Target, a Marinobacter protein containing an antitoxin Xre/MbcA/ParS-like toxin-binding domain: MSQAKRWVTGVTDVNEEEVVAELREQVYREVVALWEGDKANADRWLSSPIRALGDRTPISMMETKPELQKIRSLIDKWQRGAVS

Starting binder, a nanobody (VHH) of 126 residues: QVQLQESGGGLVQAGGSLRLSCAASERTLSSYAIGWFRQGPGKEREFAAAISSNLGFTYYADSVKGRFTISRDNDKNTVYLQMNSLKPDDTAVYYCAAVEWLPRGLRFLPESFDYWGQGTQVTVSS

Folding the sequences together gives this model.
């Protein structure tokens, strides 16, 4: 098989934009689950300034991976406290 | 049951613009993610654009990114697809579709959407 006559480009990895988009939708599902499936209340929380997030709205923090992970960490802390 | 109706299709010259509308019978379209799909002559139905439910985040197929813009007007219970810089390859029947949750992995396949409109024809002449 002659390599000199053909150039095969390897498969590129999923780009960062797609990874962030997938994480964003996953975090949204987790927020809604925290509100027991109540999208209206989940959305209200997402649109409200949150002291634990420096008075930013969670929705304004859903553009990058570090921001999304911070929201997820906050949810995890609440769920651990709610179990007690 | 969500009933969807597309409008705004027509004949346009290459380089032109059209705005499609997707209106719903239910007042709570904001609870659904909305996708636009298209089916060209002899082709499979393919994803063009989607908008999440209340978050308002948008997703585009590579073939339309930068030319198409999806938007939502919750007061009018309507989603729009603004199509600019149209090419003959954009000729298709355009369908809007609704689903409660965007598919995991964001693989926008027709079977991932639950409710469909009847379609509106867009024809782009060279």
């Amino acid at each position: 098989m002659s390599q000199a006559k053909r150039w095969v480009t390897g498969v590129t990895d999923v780009n960062e934009e797609e990874v962030v988009a997938e994480l964003r939708e996953q975090v949204y599902r987790e927020v809604v689950a925290l509100w027991e499936g109540d999208k209206a209340n989940a959305d209200r929380w997402l649109s409200s300034p949150i002291r634990a997030l420096g008075d930013r709205t969670p929705i304004s923090m859903m553009e990058t991976k570090p921001e999304l992970q911070k929201i997820r960490s906050l949810i995890d802390k609440w769920q651990r406290g709610a179990v007690s | 049951q969500v009933q969807l109706q597309e409008s705004g299709g027509g004949l346009v010259q290459a380089g032109g613009s059209l705005r499609l509308s997707c209106a719903a019978s239910e007042r709570t379209l904001s609870s659904y993610a909305i996708g636009w799909f298209r089916q060209g002559p002899g082709k499979e139905r393919e994803f063009a654009a989607a908008i999440s439910s209340n978050l308002g985040f948008t997703y585009y197929a590579d073939s339309v990114k930068g030319r198409f813009t999806i938007s939502r007007d919750n007061d009018k219970n309507t989603v729009y697809l603004q199509m600019n810089s149209l090419k003959p390859d954009d000729t298709a029947v355009y369908y809007c579709a609704a689903v409660e949750w965007l598919p995991r992995g964001l693989r926008f396949l027709p079977e991932s959407f639950d409710y469909w409109g009847q379609g509106t024809q867009v024809t782009v002449s060279s």

The site is mostly helical. It includes acidic target residues (E18, E22, E25, D43), basic ones (R24, R29, K39), and aromatic or nonpolar ones (Y28, V32, L46, I59, M62). The binder approaches with all three CDR loops, and its numbering is sequential, not an antibody scheme. Every verdict on binding comes from assessing a predicted interface, so structures and outcomes alike are computed, not measured.

## Trial 1: position 31

S31->N ranks about level with the start, which is kept. Both CDR1 residues hydrogen-bond to target K39 through the backbone, which may explain the tolerance. The binder moves, and its L55 and L102 lose contact with target M62 and E25, respectively.

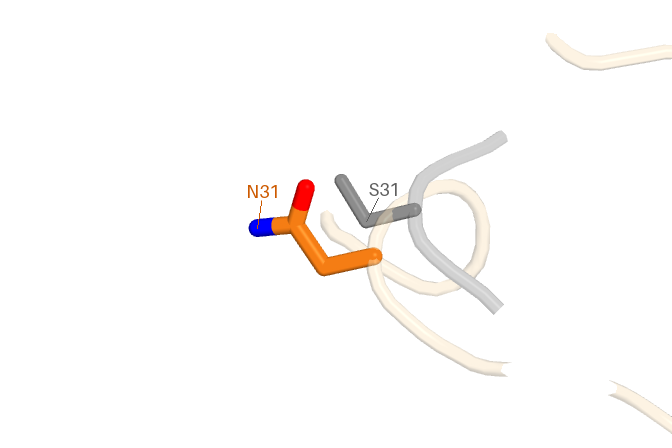
S31->N, with no target residue near enough to draw; close-ups show old side chains in gray, new ones in orange and target residues in blue. These views use one predicted model apiece and draw its polar contacts as dashes; a bond that most other predictions lack is treated as absent in the text.

## Trial 2: position 101

With W101->S, predicted affinity decreases sharply. The CDR3 tryptophan lies against target Y28, R29, V32 and K39, whereas the serine variant cannot be placed reliably. Serine is probably too small to replace that broad ring surface.

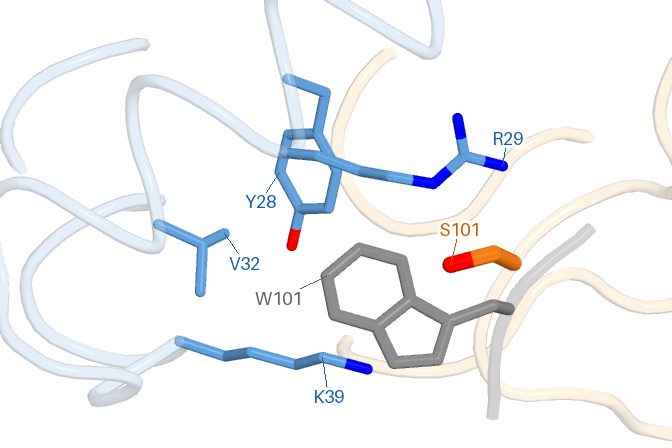
W101->S with target Y28, R29, V32 and K39.

## Trial 3: position 53

S53->G leaves the ranking essentially unchanged and is not kept. This CDR2 serine only grazes target Y28 and K39, and glycine makes no lasting contact, so there seems little to lose.

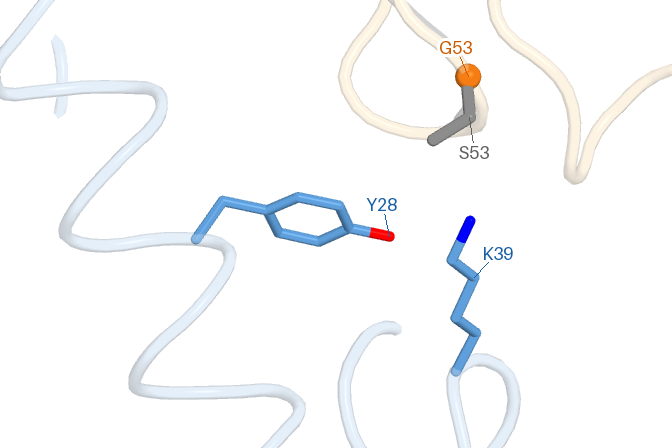
S53->G with target Y28 and K39.

## Trial 4: CDR2 and CDR3

N54->Y + Y59->F + E100->Q + L102->R gives a far poorer predicted binder. No dependable binding mode emerges. The mutations remove side chains that hydrogen-bond to target D43 (from N54) and E25 (from Y59), and add positive charge near target R29. Any of these could hurt, but none is isolated.

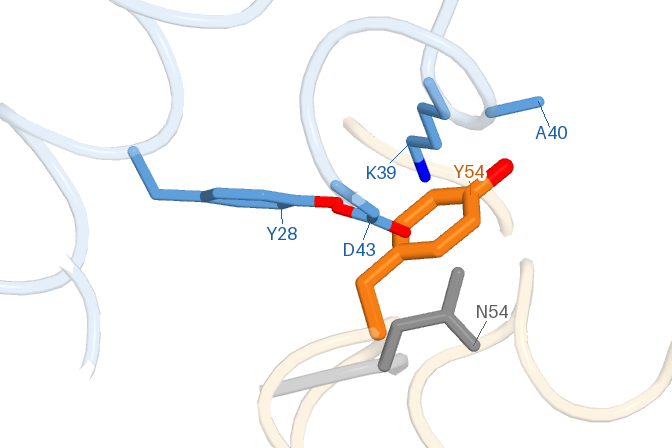
N54->Y, overlaid on the earlier pose, with target Y28, K39, A40 and D43.

## Trial 5: position 102

L102->I ranks higher and becomes the best design so far. Like leucine, this CDR3 isoleucine rests against target E25 and makes a backbone hydrogen bond to target R29. Elsewhere, binder L106 gains target E18 while binder Y59 loses target A21. Branching nearer the backbone may adjust the loop, but the contacts do not clearly explain the gain.

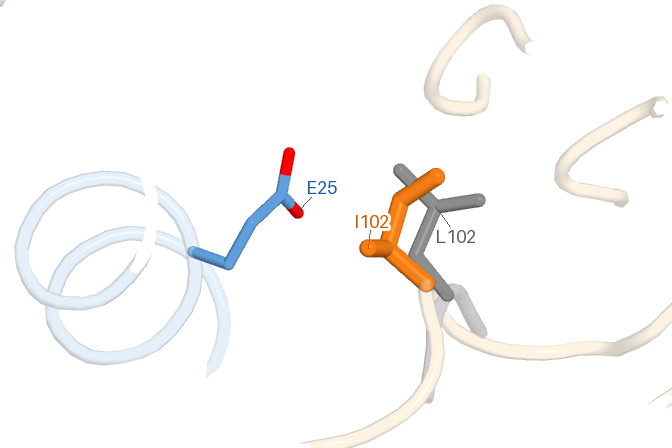
L102->I with target E25.

## Trial 6: all three loops

S31->G + N54->K + W101->S + I102->V is predicted to destabilize the complex severely. The model finds no convincing placement. Losing W101 was very damaging alone and may suffice here, so little can be learned about the other mutations.

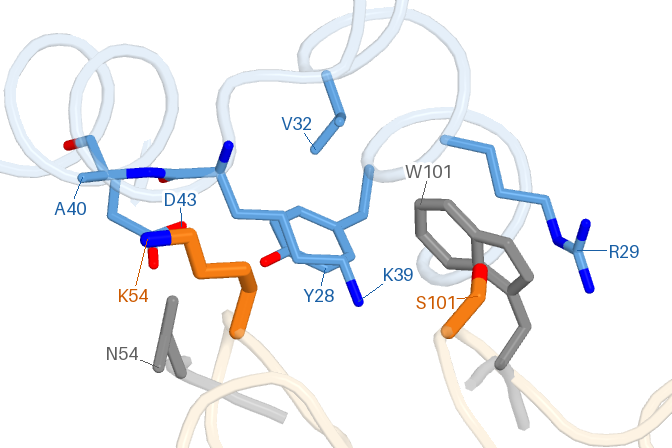
W101->S and N54->K, overlaid on the earlier pose, with target Y28, R29, V32, K39, A40 and D43.

## Trial 7: position 105

G105->S ranks lower. The glycine's backbone hydrogen bond to target E22 gives way to a faint contact, and neighboring binder L106 trades target E18 for E22. CDR3 may need a backbone shape here that glycine adopts more easily.

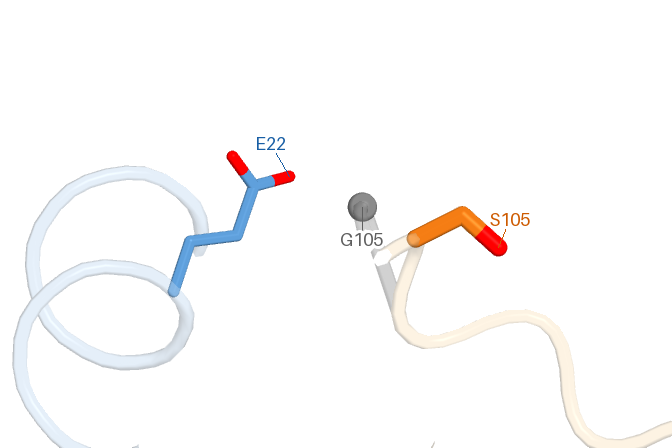
G105->S with target E22.

## Trial 8: position 57

Predicted affinity increases with F57->W, which joins I102 in the best design so far. In CDR2, phenylalanine contacts target R24 and M62; tryptophan keeps both and adds E25, Y28 and I59. Its larger ring plausibly covers more nonpolar surface, including the carbon stems of charged residues. Binder L55 exchanges target M62 for D43, and binder L106 adds target E22.

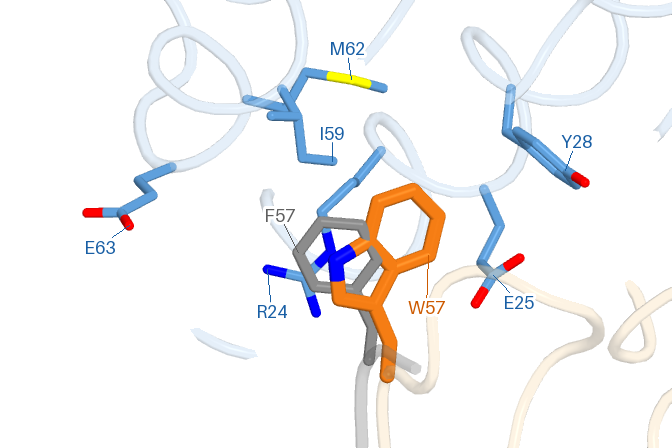
F57->W with target R24, E25, Y28, I59, M62 and E63.

## Trial 9: position 102

I102->N ranks far lower. Isoleucine sits against target E25, while the asparagine variant has no trustworthy pose. Since leucine also serves here, the position appears to need a hydrophobic side chain, even beside a charged target residue.

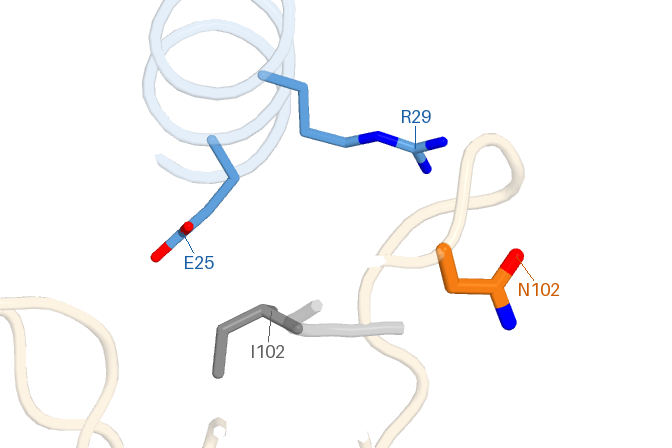
I102->N, overlaid on the earlier pose, with target E25 and R29.

## Trial 10: CDR2 and CDR3

S53->W + L55->I + W57->F + S112->D is a much poorer predicted binder. Binder S53 by now hydrogen-bonds to target Y28, and its replacement makes no persistent contact. I55 loses target D43 but reaches R24 and M62, while F57 gives up target E25, Y28 and I59 and picks up E63. Position 112 stays out of the interface. Undoing the trial 8 gain probably contributes, though the effects cannot be separated.

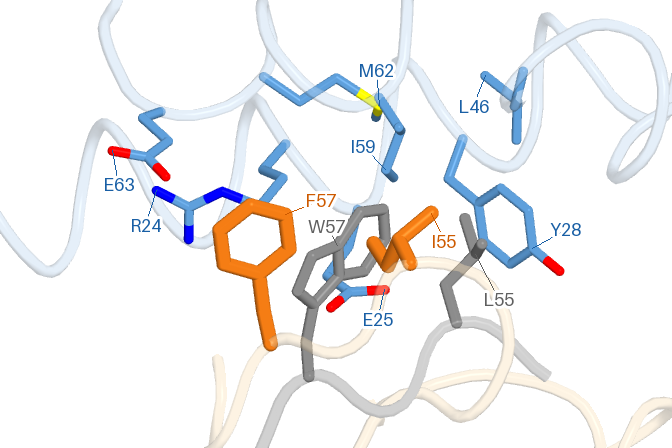
L55->I and W57->F with target R24, E25, Y28, L46, I59, M62 and E63.

## Trial 11: position 104

R104->T makes no real difference to the ranking, so arginine stays. The CDR3 arginine sits near the like charge of target R29, while threonine just brushes target E22 and R29. Removing that apparent repulsion is not enough for a predicted gain.

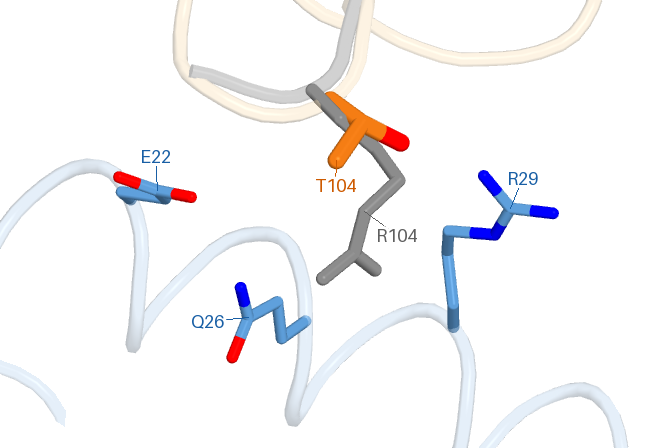
R104->T with target E22, Q26 and R29.

## Trial 12: position 57

W57->K is predicted to destabilize the complex greatly. An extensively engaged ring is lost, and the binder's position becomes uncertain. Lysine probably cannot cover target Y28, I59 and M62, and would bring positive charge near target R24.

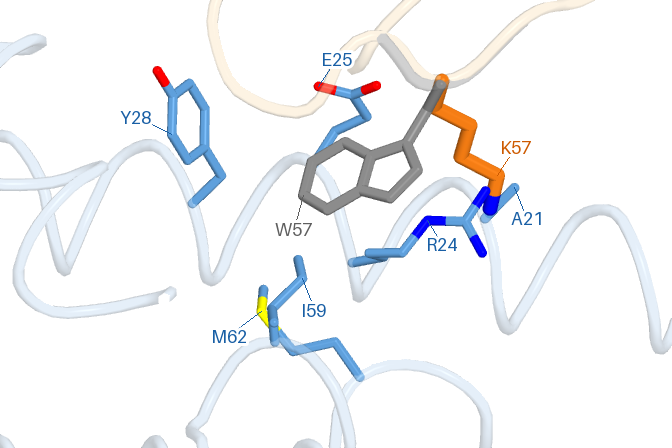
W57->K, overlaid on the earlier pose, with target A21, R24, E25, Y28, I59 and M62.

## Trial 13: all three loops

For S31->H + S53->Q + L55->T + I102->V, predicted affinity decreases steeply. No credible pose remains. Smaller side chains at binder positions 55 and 102 may weaken packing around target Y28, I59 and E25, but no single mutation can be blamed.

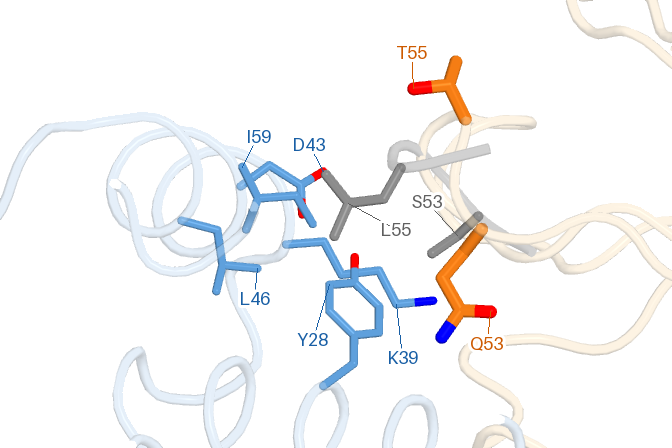
L55->T and S53->Q, overlaid on the earlier pose, with target Y28, K39, D43, L46 and I59.

## Trial 14: all three loops

S31->Q + S53->G + L55->F + R104->E is a better predicted binder, and all four mutations enter the best design so far. F55 keeps leucine's contacts with target Y28, D43 and I59 and adds L46. E104 replaces the like charge near target R29 with an opposite one, though it only skims R29 and E22. Q31 retains the backbone bond to target K39, and G53 gives up the bond to target Y28. Fuller packing and more suitable charge are both plausible causes, and neither is isolated.

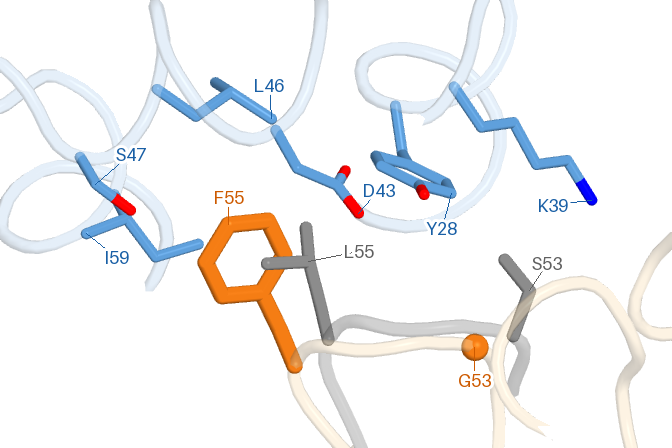
L55->F and S53->G with target Y28, K39, D43, L46, S47 and I59.

## Trial 15: position 52

S52->L ranks much lower. Either residue makes only marginal contact with target E25, but with leucine the binder repositions. Its N54 loses the hydrogen bond to target D43, F55 leaves target Y28, and W57 leaves target E25, although L106 gains target A21 and E25. The extra bulk seems to displace CDR2.

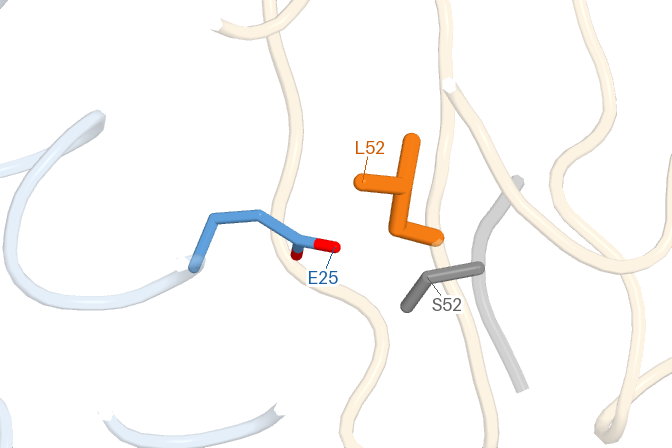
S52->L with target E25.

## Trial 16: position 55

Predicted affinity decreases with F55->Y. Tyrosine keeps target D43, L46 and I59 and adds a hydrogen bond to the D43 backbone, but loses target Y28. Accommodating the hydroxyl may cost more in packing than the bond returns.

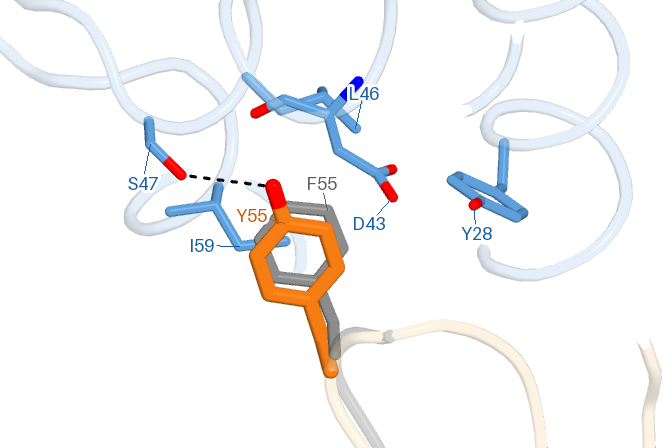
F55->Y with target Y28, D43, L46, S47 and I59.

## Trial 17: CDR2 and CDR3

S52->T + F55->N + Y59->F + L106->A ranks far lower. The variant cannot be positioned with confidence. It removes the F55 ring, the Y59 hydroxyl that bonds to target E25, and the L106 bulk against target E18 and E22. Their individual costs are unknown.

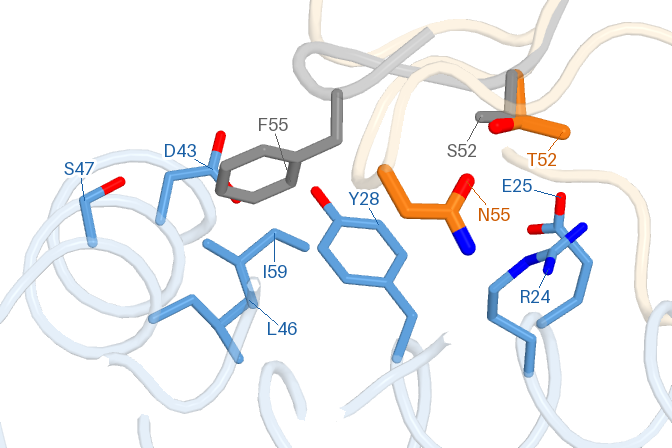
F55->N and S52->T, overlaid on the earlier pose, with target R24, E25, Y28, D43, L46, S47 and I59.

## What the predictions favor

The overall best design comes from trial 14 and carries S31->Q + S53->G + L55->F + F57->W + L102->I + R104->E. It ranks far higher than the start, and its predicted interface is moderately confident.

Final sequence: QVQLQESGGGLVQAGGSLRLSCAASERTLSQYAIGWFRQGPGKEREFAAAISGNFGWTYYADSVKGRFTISRDNDKNTVYLQMNSLKPDDTAVYYCAAVEWIPEGLRFLPESFDYWGQGTQVTVSS

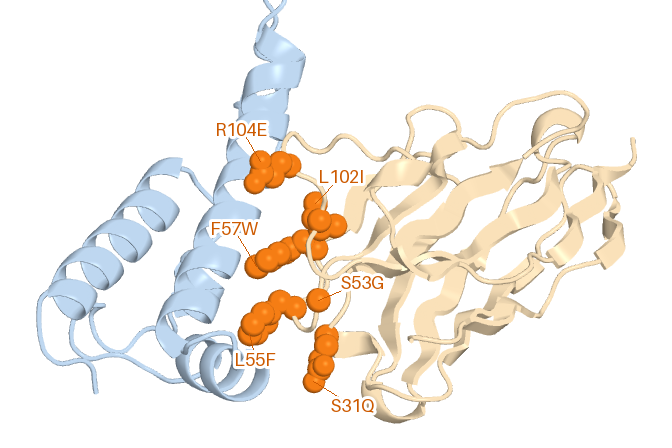
The final complex, with the target in pale blue, the binder in pale orange and side chains that differ from the start as orange spheres.

The predictions favor large aromatic side chains around target Y28: binder W101 toward target R29, V32 and K39, W57 toward R24, I59 and M62, and F55 toward L46 and I59. In CDR3 they favor isoleucine at 102, against target E25, and glycine at 105, whose backbone bonds to target E22.

The best design also keeps binder N54 and Y59 hydrogen-bonded to target D43 and E25, and binder L106 against target E18 and E22, though none was tested alone. The backbones of binder residues 31 and 100 hold target K39. Binder positions 31, 53 and 104 tolerate some variation.

The changes to avoid are small or polar replacements at binder positions 57, 101 and 102, extra bulk at 52, a side chain at 105, and a hydroxyl on the ring at 55.